The target is the UPF0303 protein PATL70BA_2547. Its binding site is largely helical, with neighboring loops and a little strand, and the binder is a 93-residue minibinder.

Target sequence: MTMKEKMTNLLNQEVVLQFDTFSNKMALEIGLLLVEEAEKENKPVTIDITRHNHQLFHVAMEGTSADNDTWVRRKSNVVNRFSHSSMYMSLKLEVKGGTMEEAYFLNSADFAAHGGSFPIRIKDTGVIGTITVSGLPSEQDHQMVVHVLSQYLKVGFDPITKVDI

Starting binder: HETPAEAQRRLRRAIREMERAVRAGDMRRFRNLLAQLLVAFDDEDAVIAGVMGIAERVGRSDPEAARQVRDILAAIMGKTLAEVERIARRERQ

Backbone model:
């Protein structure tokens, strides 16, 4: 799959995986599904679901560390700043060239363009928060979030929105 | 290197194809064409203005399709509807 095809699929995911509403209970349900997915695949991660000024779900699975919390913050800051998934911004930065400092004049200590953070986007409202996973390679962190969201929102897998990138 | 005139022709062709998809009720095709264009086209504001033109023209007979076009555009651009509308107005001058 070419870089352009990957970026196209990532944009399609963001449109397809939108919410009508997002409640504290939904955050708990999604968070627990992420834990279940990580356990099923024996892939321990740190999971965070935050609506702007309100952390709704956070778990540090066995085998993770404080470094994972730093990655959660840095990846979710990218989503909040750009209103795109951190995986899309990772590929966009790769095409643009340079670091976060060089390309966007942002401190890389606070912003990491690496997969694993996905916008909680409400139809007609926009991005209200983030769902973030940290602990796996960039693409795998992203895929875990998108896979669980596809299940939760009952969005079928189709060739255009491919869950695996 | 693509010239400005070549870029404008490519944009107009893409807009026509997207409008045909919207008028056929094929919003999945519209979304995919828009995503492909944005990945490949440098002038994002010109894309926004062109797609908002689709919404205006289609909205004269199909307000719901026009609403869907605007919503998809805003989501793909990572912007609010207000931001998309403001950019489109600016580009029309």
């Amino acid at each position: 799959m070419t870089m352009k095809e990957k970026m196209t699929n990532l944009l399609n995911q963001e449109v397809v995986l939108q919410f009508d509403t997002f409640s504290n209970k939904m955050a708990l349900e999604i968070g627990l599904l992420l834990v279940e997915e990580a356990e099923k695949e024996n892939k321990p991660v740190t999971i965070d679901i935050t609506r702007h000024n309100h952390q709704l779900f956070h778990v540090a699975m066995e085998g993770t560390s404080a470094d994972n919390d730093t990655w959660v913050r840095r990846k979710s800051n990218v989503v909040n700043r750009f209103s795109h998934s951190s995986m899309y911004m990772s590929l966009k930065l790769e095409v643009k060239g340079g670091t976060m400092e060089e390309a966007y004049f942002l401190n890389s200590a606070d912003f990491a363009a690496h997969g694993g953070s996905f916008p909680i986007r409400i139809k007609d409202t926009g991005v209200i928060g983030t769902i973030t996973v940290s602990g796996l390679p960039s693409e795998q962190d992203h895929q875990m979030v998108v896979h669980v969201l596809s299940q939760y929102l009952k969005v079928g897998f189709d060739p255009i929105t491919k869950v695996d990138i | 290197h693509e010239t400005p005139a070549e870029a404008q022709r490519r944009l107009r062709r893409a807009i026509r194809e997207m409008e045909r998809a919207v008028r056929a009720g094929d919003m999945r095709r519209f979304r995919n064409l828009l995503a492909q264009l944005l990945v490949a086209f440098d002038d994002e504001d010109a894309v926004i203005a062109g797609v908002m033109g689709i919404a205006e023209r289609v909205g004269r007979s199909d307000p719901e399709a026009a609403r869907q076009v605007r919503d998809i555009l805003a989501a793909i651009m990572g912007k609010t509807l207000a931001e998309v509308e403001r950019i489109a107005r600016r580009e029309r001058q």

Every structure here is computed rather than measured, as is every gain, loss or tie. Each step mutates the incumbent, the best design so far.

Is binding preserved with A to V at position 75?

Prediction: Preserved and greatly improved. In the binder's fourth helix, A75 only grazes the target, whereas valine rests against target E14, V15 and R121, probably filling space that alanine leaves empty. Binder R67 also gains a salt bridge to target D124, and binder G78 a backbone hydrogen bond to target H84. This variant becomes the incumbent.

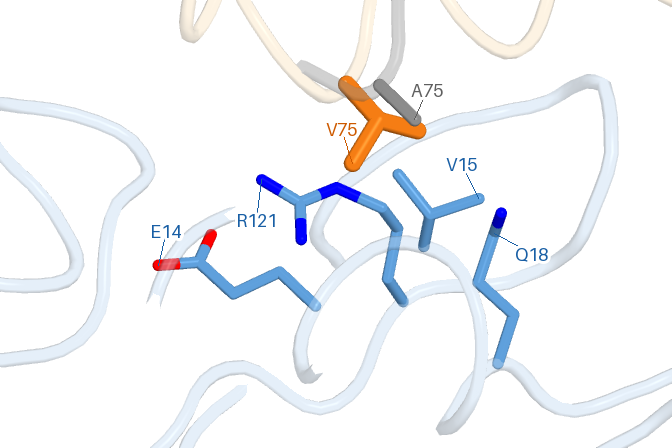
A to V at position 75, with the old side chain gray, the new one orange, and target E14, V15, Q18 and R121 blue. Throughout, dashed lines are the polar contacts of just the one model drawn; a bond that most other predictions lack is treated as absent in the text.

Would L to F at position 38 disrupt binding?

Prediction: No, binding looks undisturbed. This second-helix leucine lightly brushes target L11 and Y88. Phenylalanine sits more firmly against L11, to no evident benefit, so the incumbent stays.

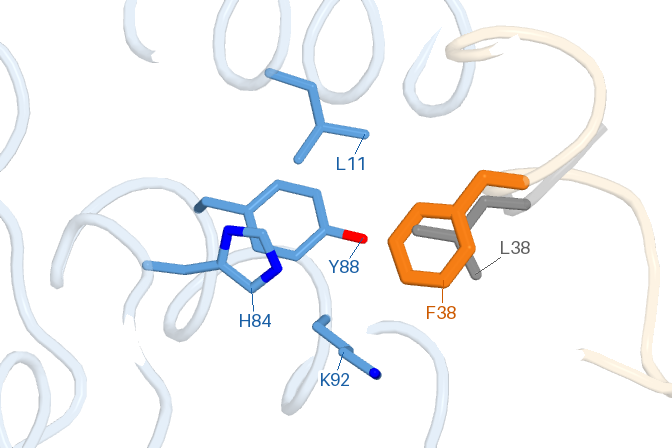
L to F at position 38, with target L11, H84, Y88 and K92.

What's the verdict on V to Q at position 75 together with G to W at position 78?

Prediction: Unfavorable, with much weaker binding. The incumbent has V75 packed against the target and loop residue G78 bonded to target H84. The variant cannot be placed reliably, so its contacts offer no explanation. Both mutations are dropped.

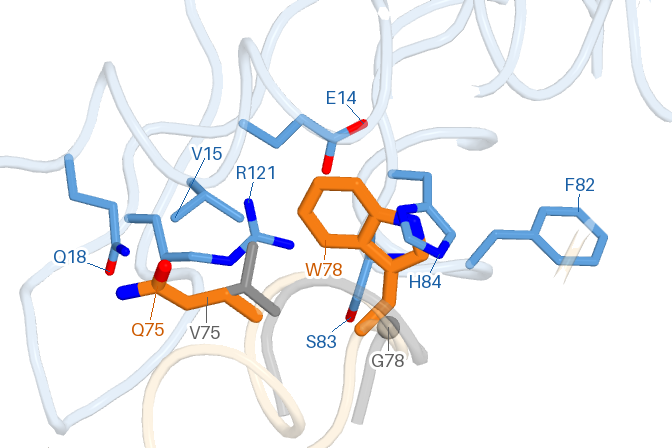
V to Q at position 75 and G to W at position 78, laid onto the incumbent's pose near target V15, H84 and R121.

Is E to R at position 44 favorable or unfavorable?

Prediction: Unfavorable. E44, in the binder's third helix, forms a salt bridge with target K92. Arginine puts a positive charge beside that lysine, likely turning attraction into repulsion. Glutamate stays.

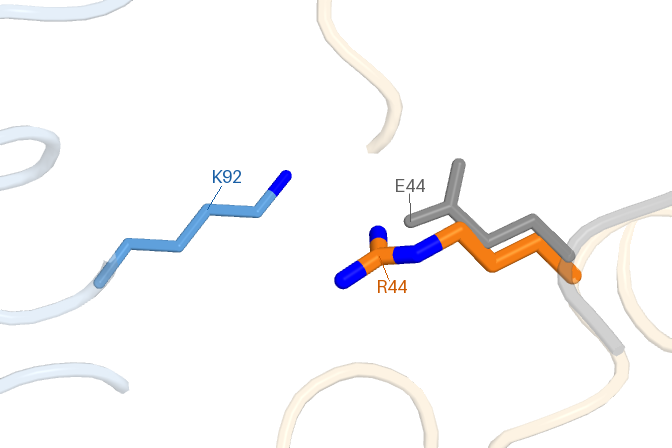
E to R at position 44, with target K92.

Does I to Y at position 76 improve binding?

Prediction: No, it is a large regression. Tyrosine keeps this fourth-helix position's contacts with target L11, V15 and H84 and adds a hydrogen bond to target N12. However, binder R31, N32 and A35 lose contacts with target V15, N12 and L11, respectively. The larger ring may push the second helix aside, and it is not kept.

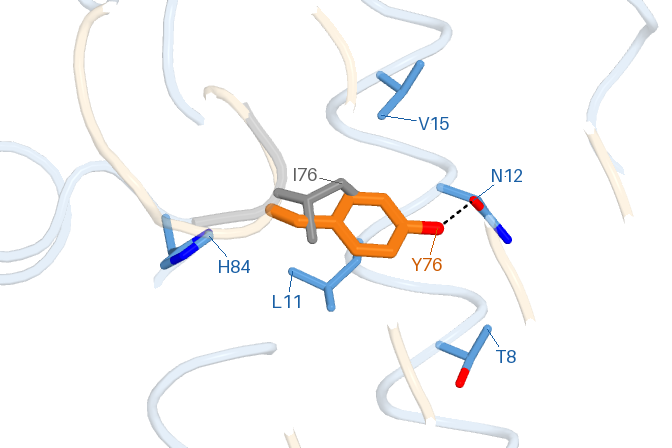
I to Y at position 76, with target L11, N12, V15 and H84.

Is the variant with V to R at position 75 going to bind worse?

Prediction: Yes, far worse. Arginine hydrogen-bonds to target Q18 and the backbone of target V15, but gives up valine's packing. The binder also loses the salt bridge from R67 and the backbone hydrogen bond from I76. A long, charged side chain seems a poor substitute for a compact, nonpolar one, and the incumbent stands.

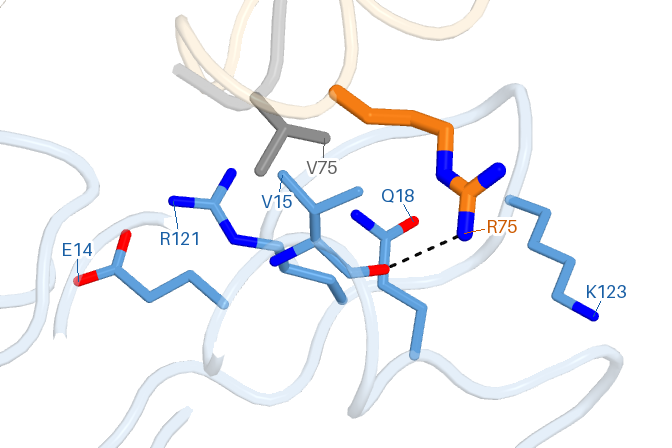
V to R at position 75, with target E14, V15, Q18 and R121.

Is binding preserved with V to Q at position 75 alone?

Prediction: No, it is sharply reduced. Like arginine, glutamine trades valine's packing for contact with target Q18, and binder G78 loses its bond to target H84. Polar contacts again appear not to repay the lost fit, so valine stays. This mutation could account for the earlier paired loss, leaving tryptophan's effect unknown.

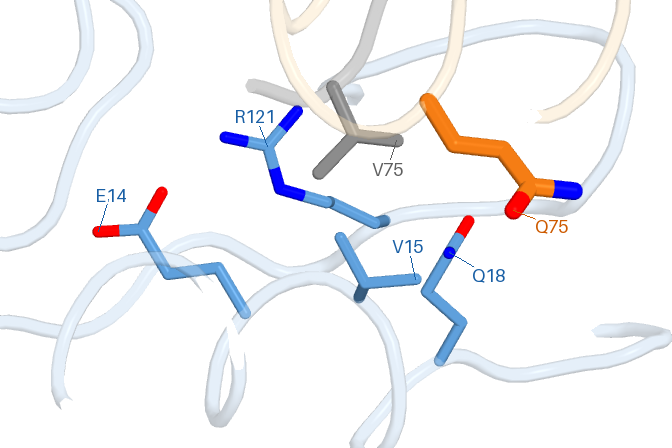
V to Q at position 75, with target E14, V15, Q18 and R121.

Would R to K at position 28 plus Q to K at position 36 disrupt binding?

Prediction: No, it looks about the same. Both sit in the binder's second helix. K28 loses arginine's packing against target D158 and I160 but keeps the salt bridge to D158, while binder K36 lies against target T8 as glutamine does. The incumbent is unchanged.

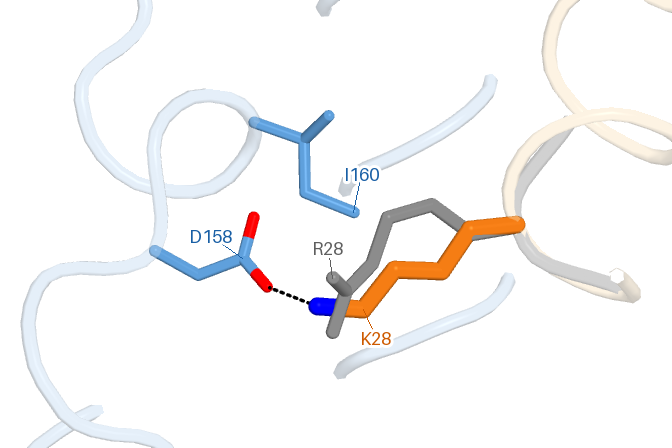
R to K at position 28, with target D158 and I160.

What's the verdict on N to T at position 32 with I to M at position 72?

Prediction: Unfavorable, with weaker binding. In the second helix, threonine loses asparagine's hydrogen bond to target N12 and its packing against target I160. In the fourth, methionine makes closer contact with target V15. The losses may outweigh that gain, though neither mutation is tested alone. Neither is kept.

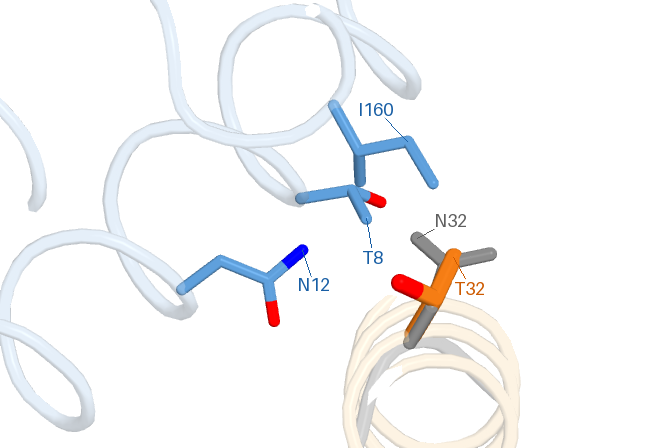
N to T at position 32, with target T8, N12 and I160.

Is R to T at position 31 favorable or unfavorable?

Prediction: Favorable. In the incumbent, second-helix R31 leans on target V15 and forms a salt bridge with target D158. Threonine keeps only the V15 contact, so the contacts do not explain the gain, although a shorter side chain may cost less to hold still. T31 is carried forward.

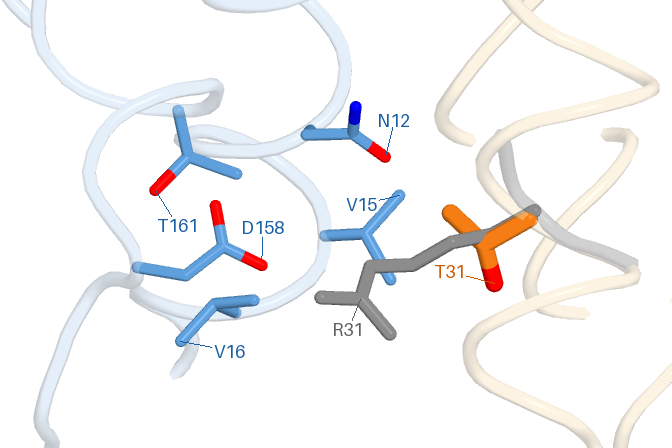
R to T at position 31, with target N12, V15, V16 and D158.

Do L to V at position 38 and D to S at position 71 together improve binding?

Prediction: Yes, they are an improvement. Valine, like leucine, only skims target L11 and Y88. Binder D71, in the fourth helix, bonds to the backbone of target D124 but brings two negative charges together. Serine hydrogen-bonds to D124 without that repulsion. This is a plausible cause, though the step does not separate the mutations. Both join the incumbent.

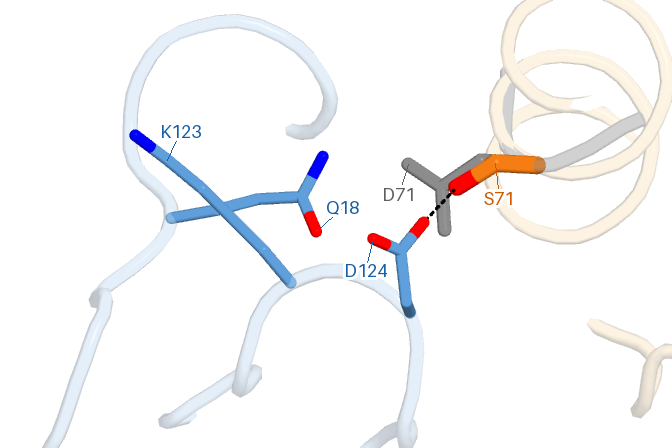
D to S at position 71, with target Q18, K123 and D124.

Is the variant with V to F at position 39 going to bind worse?

Prediction: Yes, worse. This second-helix valine sits against target K4 and M7. Phenylalanine keeps both and reaches target V95, and further contacts appear elsewhere. These do not explain the decline, but the ring may be too bulky to settle comfortably. Valine stays.

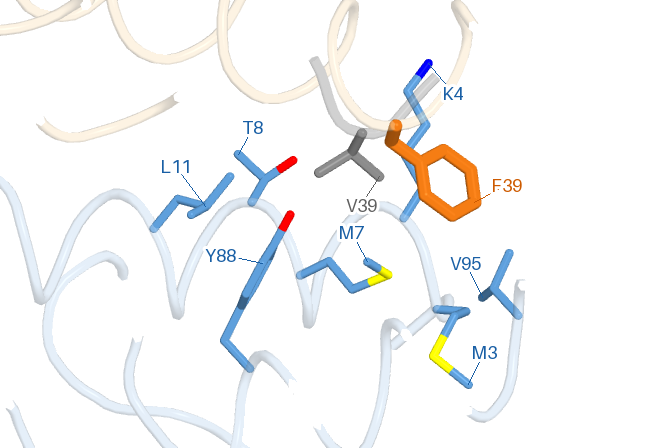
V to F at position 39, with target K4, M7 and V95.

Is binding preserved with R to Q at position 28?

Prediction: Yes, essentially preserved. Glutamine exchanges the salt bridge to target D158 for packing against target I160, suggesting that this charge pair is dispensable. The incumbent keeps arginine.

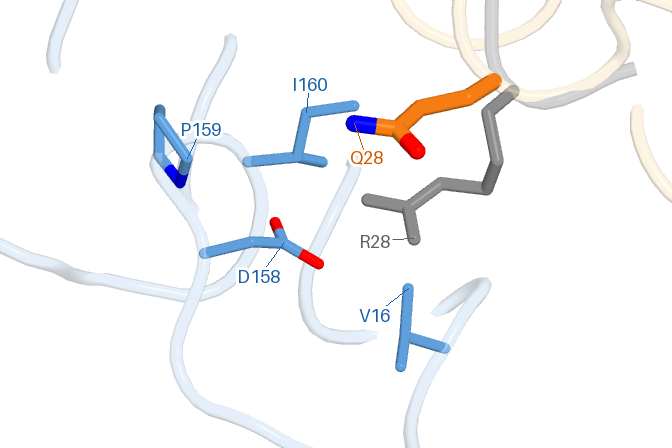
R to Q at position 28, with target D158, P159 and I160.

Would A to R at position 35 disrupt binding?

Prediction: Yes, severely. This second-helix alanine nestles against target T8 and L11. Arginine adds contact with target N12 and a hydrogen bond to the T8 backbone, but binder N32, I72 and I76 lose contacts with target N12, V15 and L11, respectively. It probably wedges the surfaces apart, and alanine stays.

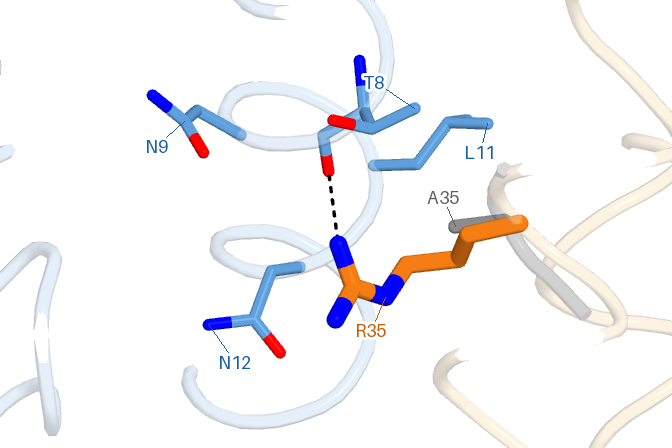
A to R at position 35, with target T8, N9, L11 and N12.

What's the verdict on R to L at position 67 with G to Q at position 78?

Prediction: Unfavorable, with much weaker binding. No reliable bound arrangement emerges, so the new contacts are unknown. Leucine cannot form the salt bridge from the fourth helix to target D124, and the binder's loop may need glycine's flexibility to meet target H84. Either mutation could be responsible, and both are dropped.

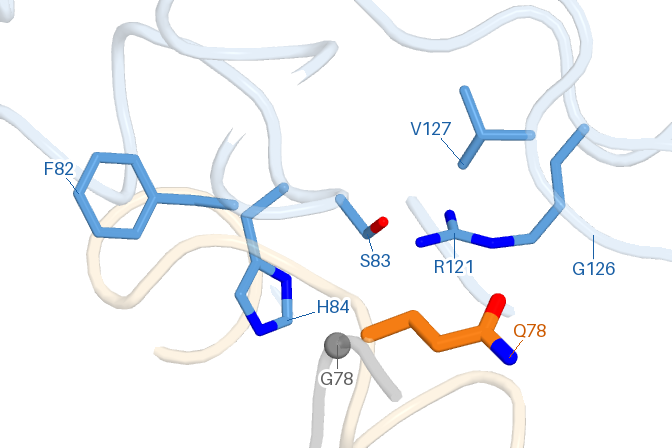
G to Q at position 78, laid onto the incumbent's pose near target F82, S83 and H84.

On the present incumbent, is R to K at position 28 plus Q to K at position 36 favorable or unfavorable?

Prediction: Neither; the pair again looks neutral. Binder K28 retains the salt bridge to target D158, and binder K36 firms up a glancing contact with target T8. Neither is adopted.

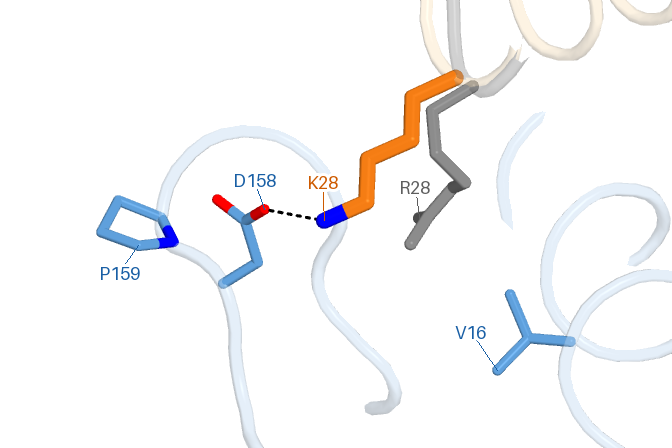
R to K at position 28, with target V16, D158 and P159.

The best design overall carries R to T at position 31, L to V at position 38, D to S at position 71 and A to V at position 75. Its interface is confidently modelled, and it is predicted to bind far better than the start.

Final binder: HETPAEAQRRLRRAIREMERAVRAGDMRRFTNLLAQLVVAFDDEDAVIAGVMGIAERVGRSDPEAARQVRSILAVIMGKTLAEVERIARRERQ

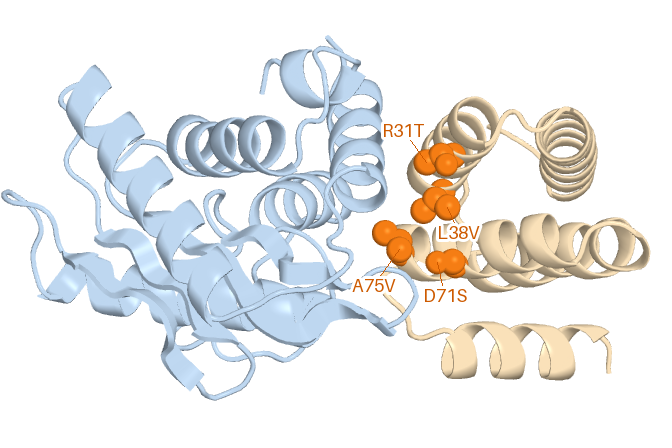
The final complex, with the target pale blue, the binder pale orange and the side chains that differ from the start as orange spheres.

What does this target want from a binder?

The predictions favor modestly sized nonpolar side chains along the target helix running through K4 to V15. On the binder, that means valine at 75, where alanine, glutamine and arginine all fare far worse, along with A35, V39 and I76. Threonine is preferred to arginine at 31.

Around this core, the favored design pairs binder E44 with target K92, binder R67 and an uncharged S71 with target D124, binder N32 with target N12, and the binder backbone at 76 and 78 with target H84. Of these polar side chains, only E44 is tested alone. Binder positions 28, 36 and 38 appear tolerant.

The predictions argue against extra bulk at 35, 39 and 76, long polar side chains at 75, and like charges beside target K92 and probably D124. An added contact is no assurance of stronger predicted binding, especially when it displaces others.